The target is the regulator of nucleoside diphosphate kinase from Cyclobacteriaceae.

Target sequence: MQEPIMVTTSIYDFIKDRIRRKRVTPAEEQLLTAELQTAKQVVSRELPENVVKVGSRVSIKDHTLGIEKEYHFVGMGKSKPSKGRYAIDSSIALATLGRKEGNVIDWTFDDSMRKIEILSVKNTV

Starting binder: IERLFRQAVRLLQRMDRLAGSDSSDADRRFKAAKRRFDRIDRQFRAAVRRARRREGDTPRVRKLEIIARALAHENRTIPPPQ

Structure prediction before any mutation:
């Protein structure tokens, strides 16, 4: 059983909206619905520095493939994966939002099961 | 089979680096790496099918099948250079 995610109310509502509008896969909907049930909603200043949020630069280890990759999570419409920028509604962003540095997550991208680990979270500009 | 896996991962990483490259030949090199990946991926999947036939439903074979799906997903989601 994974630790509850910690998110602002705006991110909580964002995720809920993605589910409601069917903008996530069925597997993602299942996982996110469960995460929202135990999510801790906080104000922005209460988010620890080691928690993934909008604007975070996150290093992630994919244990399934043995690959490490850095992601810069950005607002919707600002995605440029070739430059490492991933929109907040991307599957990898949804998998990691509200999670702490050091968390290991079992996530499903479409039909691809992955074990991923958040290696570091950088939230400074 | 482990060698094919390592080759496939190296090719995915090469494609990912080329996707972020501004080099004038990045598109050509990306396409070449992708063709090579497709060849290695087909060999990897065939080897996994052979392992399934030989070993049956084992934890090793289940892990290999998960890896095969992960490789396929990465191949279709890495954006080409622009």
């Amino acid at each position: 059983m994974q630790e509850p995610i910690m998110v602002t109310t705006s991110i909580y509502d964002f995720i809920k909206d993605r589910i409601r509008r069917k903008r996530v896969t069925p597997a993602e909907e299942q996982l996110l619905t469960a995460e929202l049930q135990t999510a801790k909603q906080v104000v922005s200043r209460e988010l620890p520095e080691n928690v993934v949020k909008v604007g975070s630069r996150v290093s992630i280890k994919d244990h399934t493939l043995g690959i490490e990759k850095e992601y810069h999570f950005v607002g919707m419409g600002k995605s440029k994966p070739s430059k490492g920028r991933y929109a907040i509604d991307s599957s990898i962003a949804l998998a990691t939002l509200g999670r702490k540095e050091g968390n290991v997550i079992d996530w499903t991208f479409d039909d691809s099961m992955r074990k991923i680990e958040i290696l570091s979270v950088k939230n400074t500009v | 089979i482990e060698r094919l896996f390592r080759q496939a991962v190296r090719l995915l990483q090469r494609m990912d680096r080329l996707a972020g490259s501004d080099s004038s030949d990045a598109d050509r090199r990306f396409k070449a790496a992708k063709r090579r990946f497709d060849r290695i991926d087909r060999q990897f999947r065939a080897a996994v099918r052979r392992a399934r036939r030989r070993e049956g439903d084992t934890p090793r074979v289940r892990k290999l099948e998960i890896i095969a799906r992960a490789l396929a997903h990465e191949n279709r989601t890495i954006p080409p250079p622009q």

All structures and binding effects here are computed, and it would take experiments to confirm them.

## Candidate 1: E74K

With E74K in the binder's third helix, computed binding drops steeply. Glu74 forms a salt bridge with the target's Arg114 and packs against that residue and Leu65. The lysine version finds no reliable docking position, plausibly because two positive charges would now meet. The starting design remains the baseline.

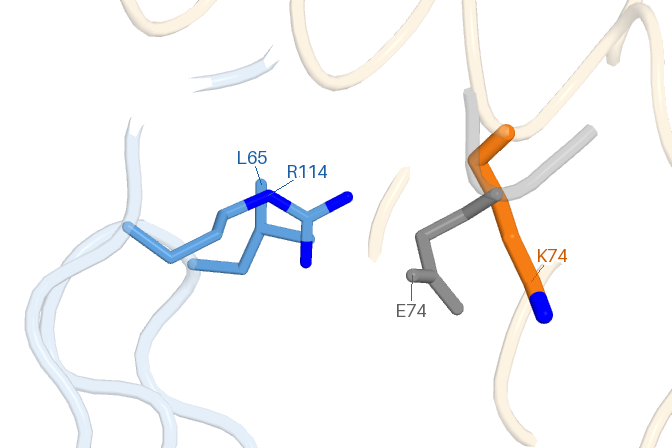
E74K is laid onto the earlier pose near Leu65 and Arg114, with the old side chain gray, the new one orange and target residues blue. The close-ups each come from a single predicted structure, whose polar contacts are dashed; the description keeps to bonds found in a majority of the models.

## Candidate 2: E74D

E74D is predicted to bind better and becomes the baseline. Aspartate keeps the salt bridge to the target's Arg114 but gives up glutamate's packing on Leu65 and Arg114. The shorter side chain may hold the charge pair with less lost flexibility, though the contacts alone don't explain the gain.

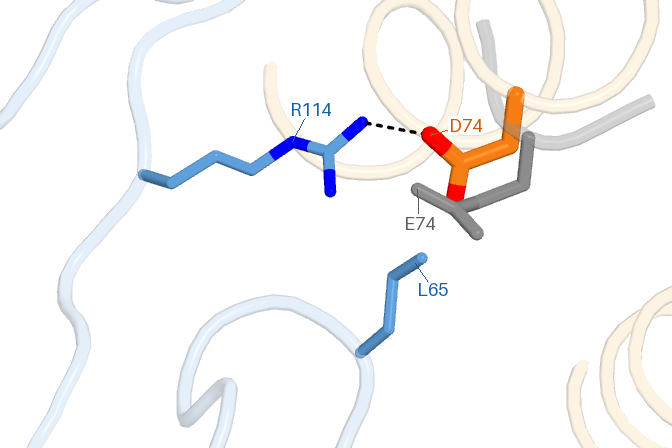
E74D is shown with the target's Leu65 and Arg114.

## Candidate 3: H73A

H73A, in the third helix, scores far below the baseline. The binder's His73 rests on the target's Phe109 and Ser112 and hydrogen bonds to the Phe109 backbone. Alanine, with neither a ring nor a polar group, only grazes this patch. The binder's first helix picks up some contacts, but its Asp16 loses a salt bridge to the target's Lys69.

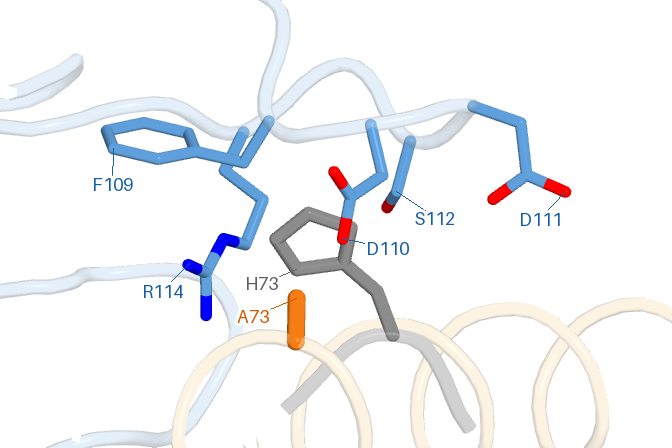
H73A is shown with the target's Phe109, Asp110, Asp111, Ser112 and Arg114.

## Candidate 4: G20T

Computed binding falls sharply with G20T. Gly20, in the binder's first helix, has no lasting contact with the target, while threonine packs against the target's Ser82. That added contact doesn't account for the loss, although a branched side chain may be awkward here.

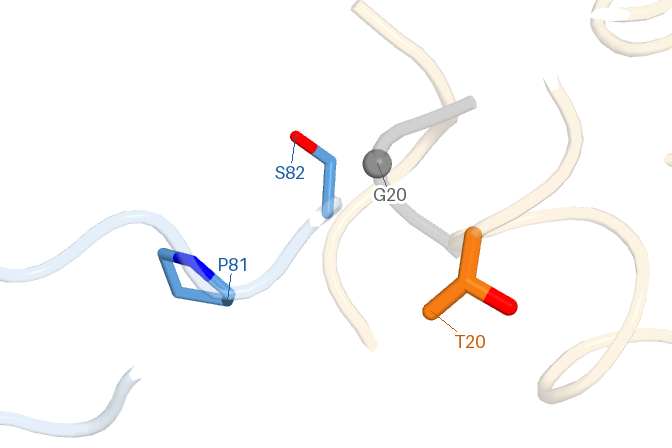
G20T is shown near the target's Pro81 and Ser82, with the old binder laid onto the new pose.

## Candidate 5: Q13D

Q13D is predicted to bind much worse. Gln13, in the first helix, lies against the target's Ile67, and with aspartate the binder has no convincing placement. A short, charged side chain is probably a poor cover for this hydrophobic residue.

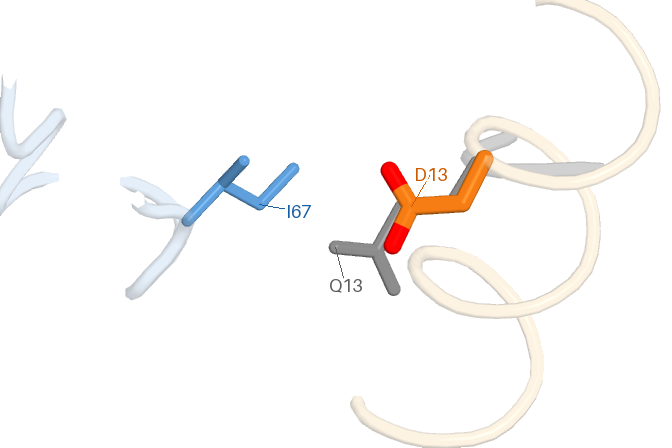
Q13D is laid onto the earlier pose beside the target's Ile67.

## Candidate 6: A19D and R76K

Together, A19D and R76K score far below the baseline. In the first helix, Asp19 packs on the target's Ser82, which alanine only brushes. In the third, Lys76 fails to keep arginine's salt bridge to the target's Asp111, perhaps for lack of reach. The binder's Gln13 also comes off Ile67. Neither mutation is tested alone, so the cost can't be divided between them.

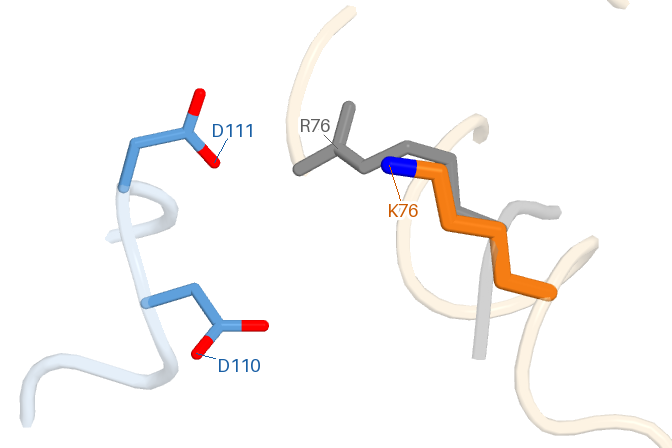
R76K is shown with the target's Asp110 and Asp111.

## Candidate 7: I66N

I66N, in the third helix, leaves computed binding about level. Like isoleucine, asparagine packs on the target's Met113, and its amide adds a hydrogen bond to that residue's backbone. The binder's Arg69 gains packing and a backbone hydrogen bond at the target's Asp111, and the binder's Asp22 pairs with Lys83.

These gains seem to be offset as the binder's His73 leaves Ser112 and its Arg76 loses the bridge to Asp111. The baseline still carries only E74D.

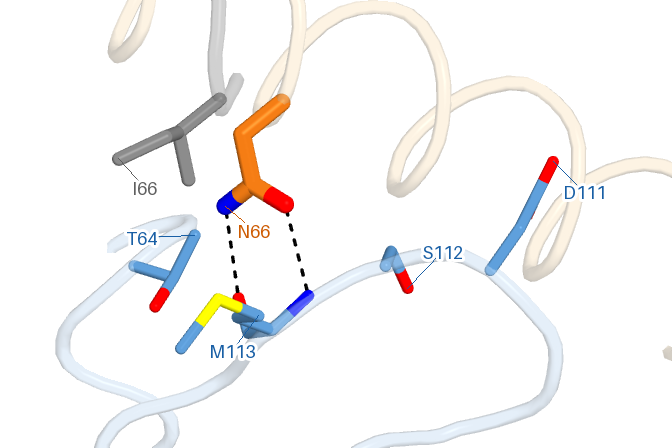
I66N is shown with the target's Thr64, Asp111, Ser112 and Met113.

## Candidate 8: Q13D and D74F

Combining Q13D with D74F sends computed binding far down. The mutations replace the glutamine on the target's Ile67 and the aspartate paired with Arg114, and no dependable complex emerges. Q13D does the same by itself, so this says little about phenylalanine at position 74.

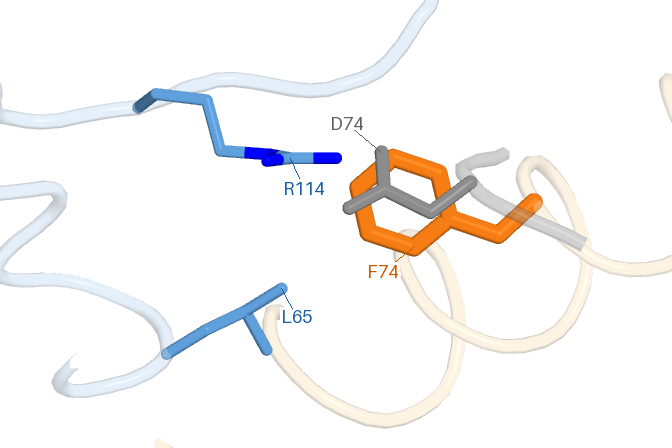
D74F is laid onto the earlier pose near the target's Leu65 and Arg114.

## Candidate 9: H73S

H73S is predicted to bind far worse. Serine hydrogen bonds to the target's Asp110 but loses histidine's hold on Phe109 and Ser112. Despite some new contacts along the first helix, the binder's Gln13 slips off Ile67, and its Asp16 and Arg76 lose their salt bridges. Taken with H73A, this suggests that the ring's bulk matters and a small polar group can't replace it.

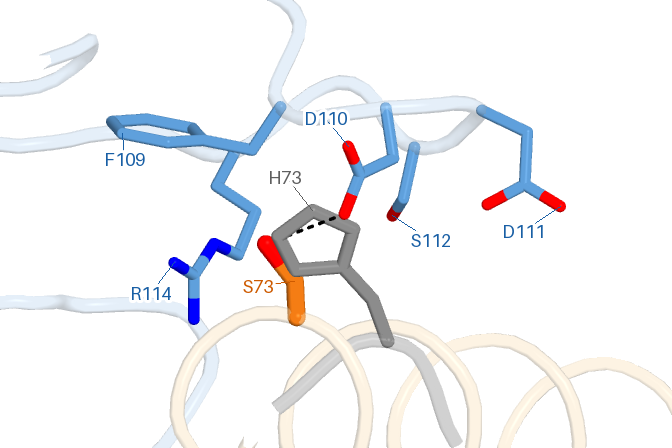
H73S is shown with the target's Phe109, Asp110, Asp111, Ser112 and Arg114.

## Candidate 10: D16N

D16N, in the first helix, scores well below the baseline. Asp16 forms a salt bridge with the target's Lys69, whereas asparagine only skims Lys69 and Ile67. The two side chains are nearly the same shape, so the missing charge is the likely cause. New contacts elsewhere, including the binder's Asp22 with the target's Lys83, don't compensate.

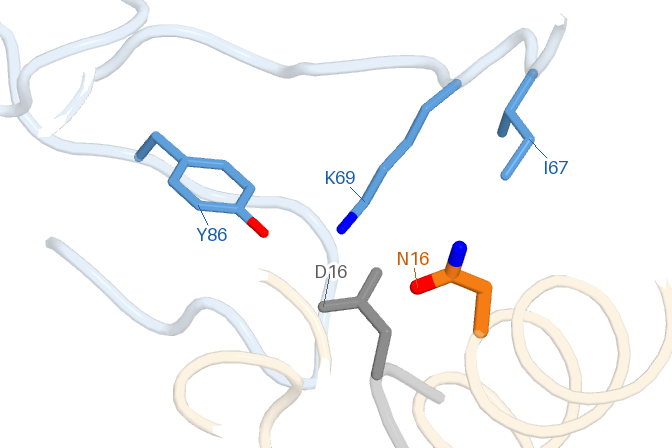
D16N is shown with the target's Ile67, Lys69 and Tyr86.

## Candidate 11: R69G

R69G brings a large fall in computed binding. The binder's Arg69 only lightly touches the target's Asp111 and Ser112, and glycine keeps just a faint contact with Ser112. So small a change in contacts hardly explains the result. Glycine may loosen the third helix, and it removes a positive charge near an acidic target loop.

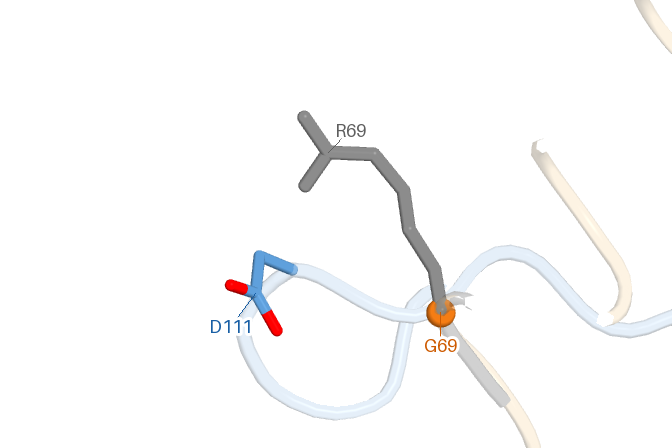
R69G is shown with the target's Asp111.

## Candidate 12: R69Q

R69Q is also predicted to bind worse, though less severely than R69G. Glutamine brushes the target's Asp111 and Ser112 as arginine does, and the binder's Asp22 gains a bridge to Lys83. Glutamine suits a helix better than glycine but is also uncharged, so both results fit a role for helix stability and for attraction to the acidic loop.

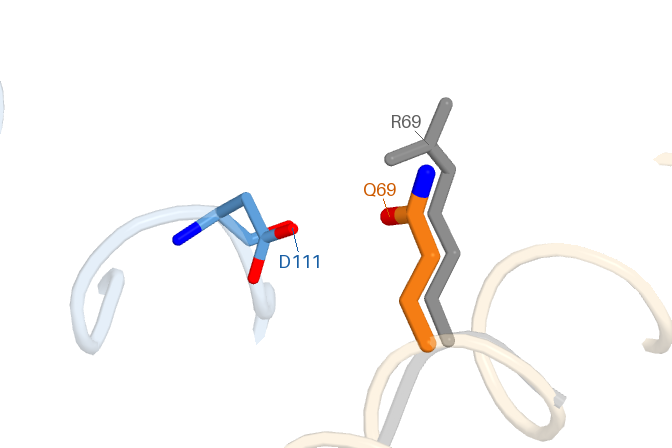
R69Q is shown with the target's Asp111.

## Candidate 13: F5M

With F5M, the binder scores far below the baseline. Phe5, early in the first helix, packs against the target's Leu65, and methionine makes no consistent contact. Both are hydrophobic, so the broad, rigid ring appears to be what counts. The binder's Asp22 and Pro79 gain contacts with the target's Lys83 and Pro81 without making up the difference.

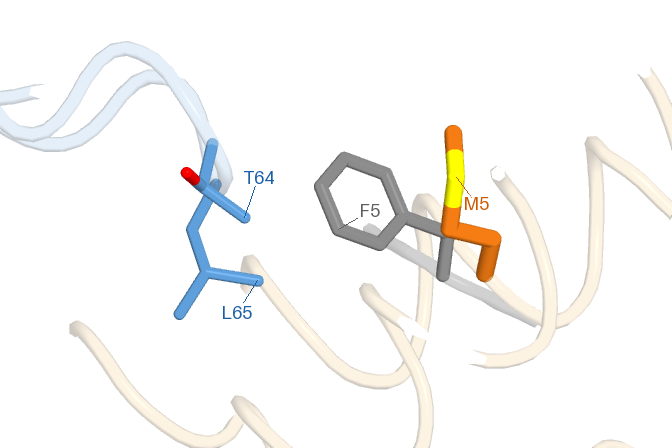
F5M is shown with the target's Thr64 and Leu65.

## Candidate 14: A70L and D74E

Computed binding goes down sharply with A70L and D74E, and the binder has no trustworthy docked position. In the baseline, its Ala70 sits against the target's Leu65 and Arg114, with a backbone hydrogen bond to Arg114. D74E simply restores the starting glutamate, which allows a defined interface. That points to the leucine, probably too large for this close approach.

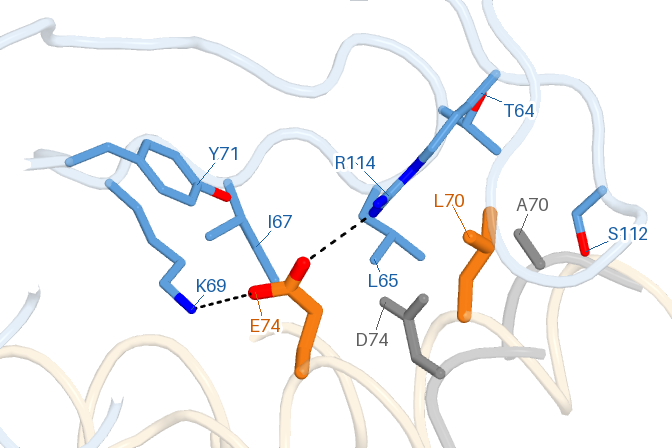
A70L and D74E are shown with the target's Thr64, Leu65, Ile67, Lys69, Tyr71, Ser112 and Arg114.

## Candidate 15: I66N and D74F

The pair I66N and D74F is predicted to bind far better and becomes the baseline. Phe74 trades the salt bridge with the target's Arg114 for packing on Leu65 and Ile67. Asn66 again hydrogen bonds to the Met113 backbone, and the binder's Arg69 engages Asp111. The binder's Asp16 also packs on the target's Lys69. These gains come despite losing the Ala70 hydrogen bond to Arg114, His73's packing on Ser112 and the Arg76 bridge to Asp111.

Since I66N alone makes little difference, adding Phe74 is the decisive step, likely because covering exposed hydrophobic side chains is worth more than a surface charge pair. Whether it needs Asn66 alongside it is untested.

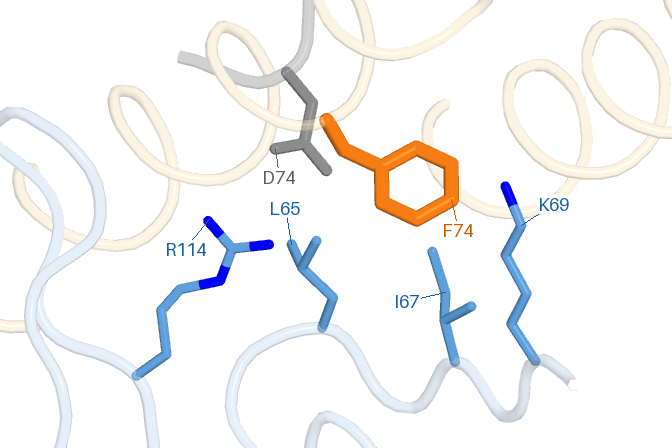
D74F is shown with the target's Leu65, Ile67, Lys69 and Arg114.

## Candidate 16: L71T and H73A

L71T with H73A scores below the new baseline, and neither is kept. In the third helix, the smaller Thr71 retains little of leucine's packing on the target's Leu65. Ala73 loses histidine's contact with Phe109 and hydrogen bond to Arg114, while the binder's Asn66 gains some packing on Ser112. H73A is costly in the earlier baseline, so the effect of L71T itself remains uncertain.

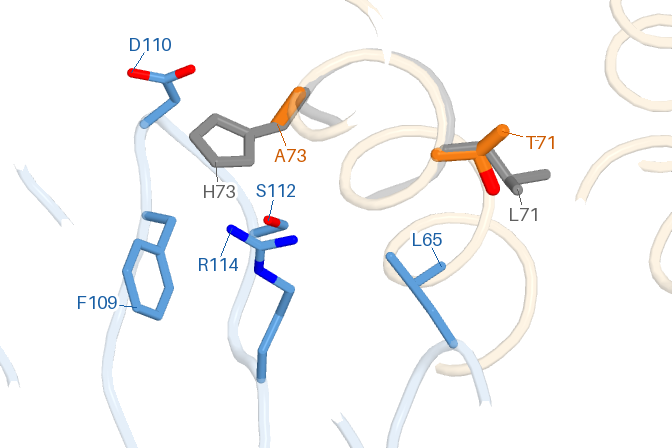
H73A and L71T are shown with the target's Leu65, Phe109, Asp110, Ser112 and Arg114.

## What the predictions favor

The best design is candidate 15, which differs from the start by I66N and E74F. It has a confidently modelled interface and is predicted to bind far better than the starting binder.

Final binder: IERLFRQAVRLLQRMDRLAGSDSSDADRRFKAAKRRFDRIDRQFRAAVRRARRREGDTPRVRKLENIARALAHFNRTIPPPQ

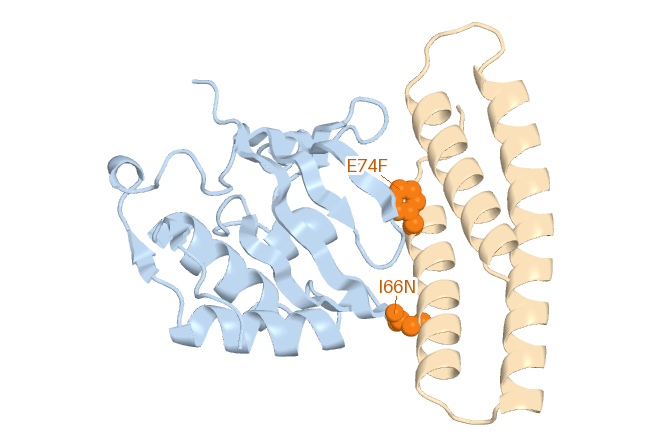
The final complex has the target in pale blue, the binder in pale orange and side chains that differ from the start as orange spheres.

The predictions favor covering the target's Leu65 and Ile67. The binder does this with aromatic rings at positions 5 and 74, supported by Val9, the uncharged Gln13, Leu71 and a small alanine at 70.

Around that patch, they favor a negative charge at binder position 16 for the target's Lys69, histidine at 73 against Phe109, and arginine at 69 by Asp111. The binder's Arg76 and Asp22 add salt bridges to Asp110 and Lys83, and Asn66 bonds to the Met113 backbone, though none of these is shown to improve computed binding alone.

The changes to avoid in the binder are lysine at 74, aspartate at 13, methionine at 5, threonine at 20, small residues at 73, loss of charge at 16 or 69, and probably bulk at 70.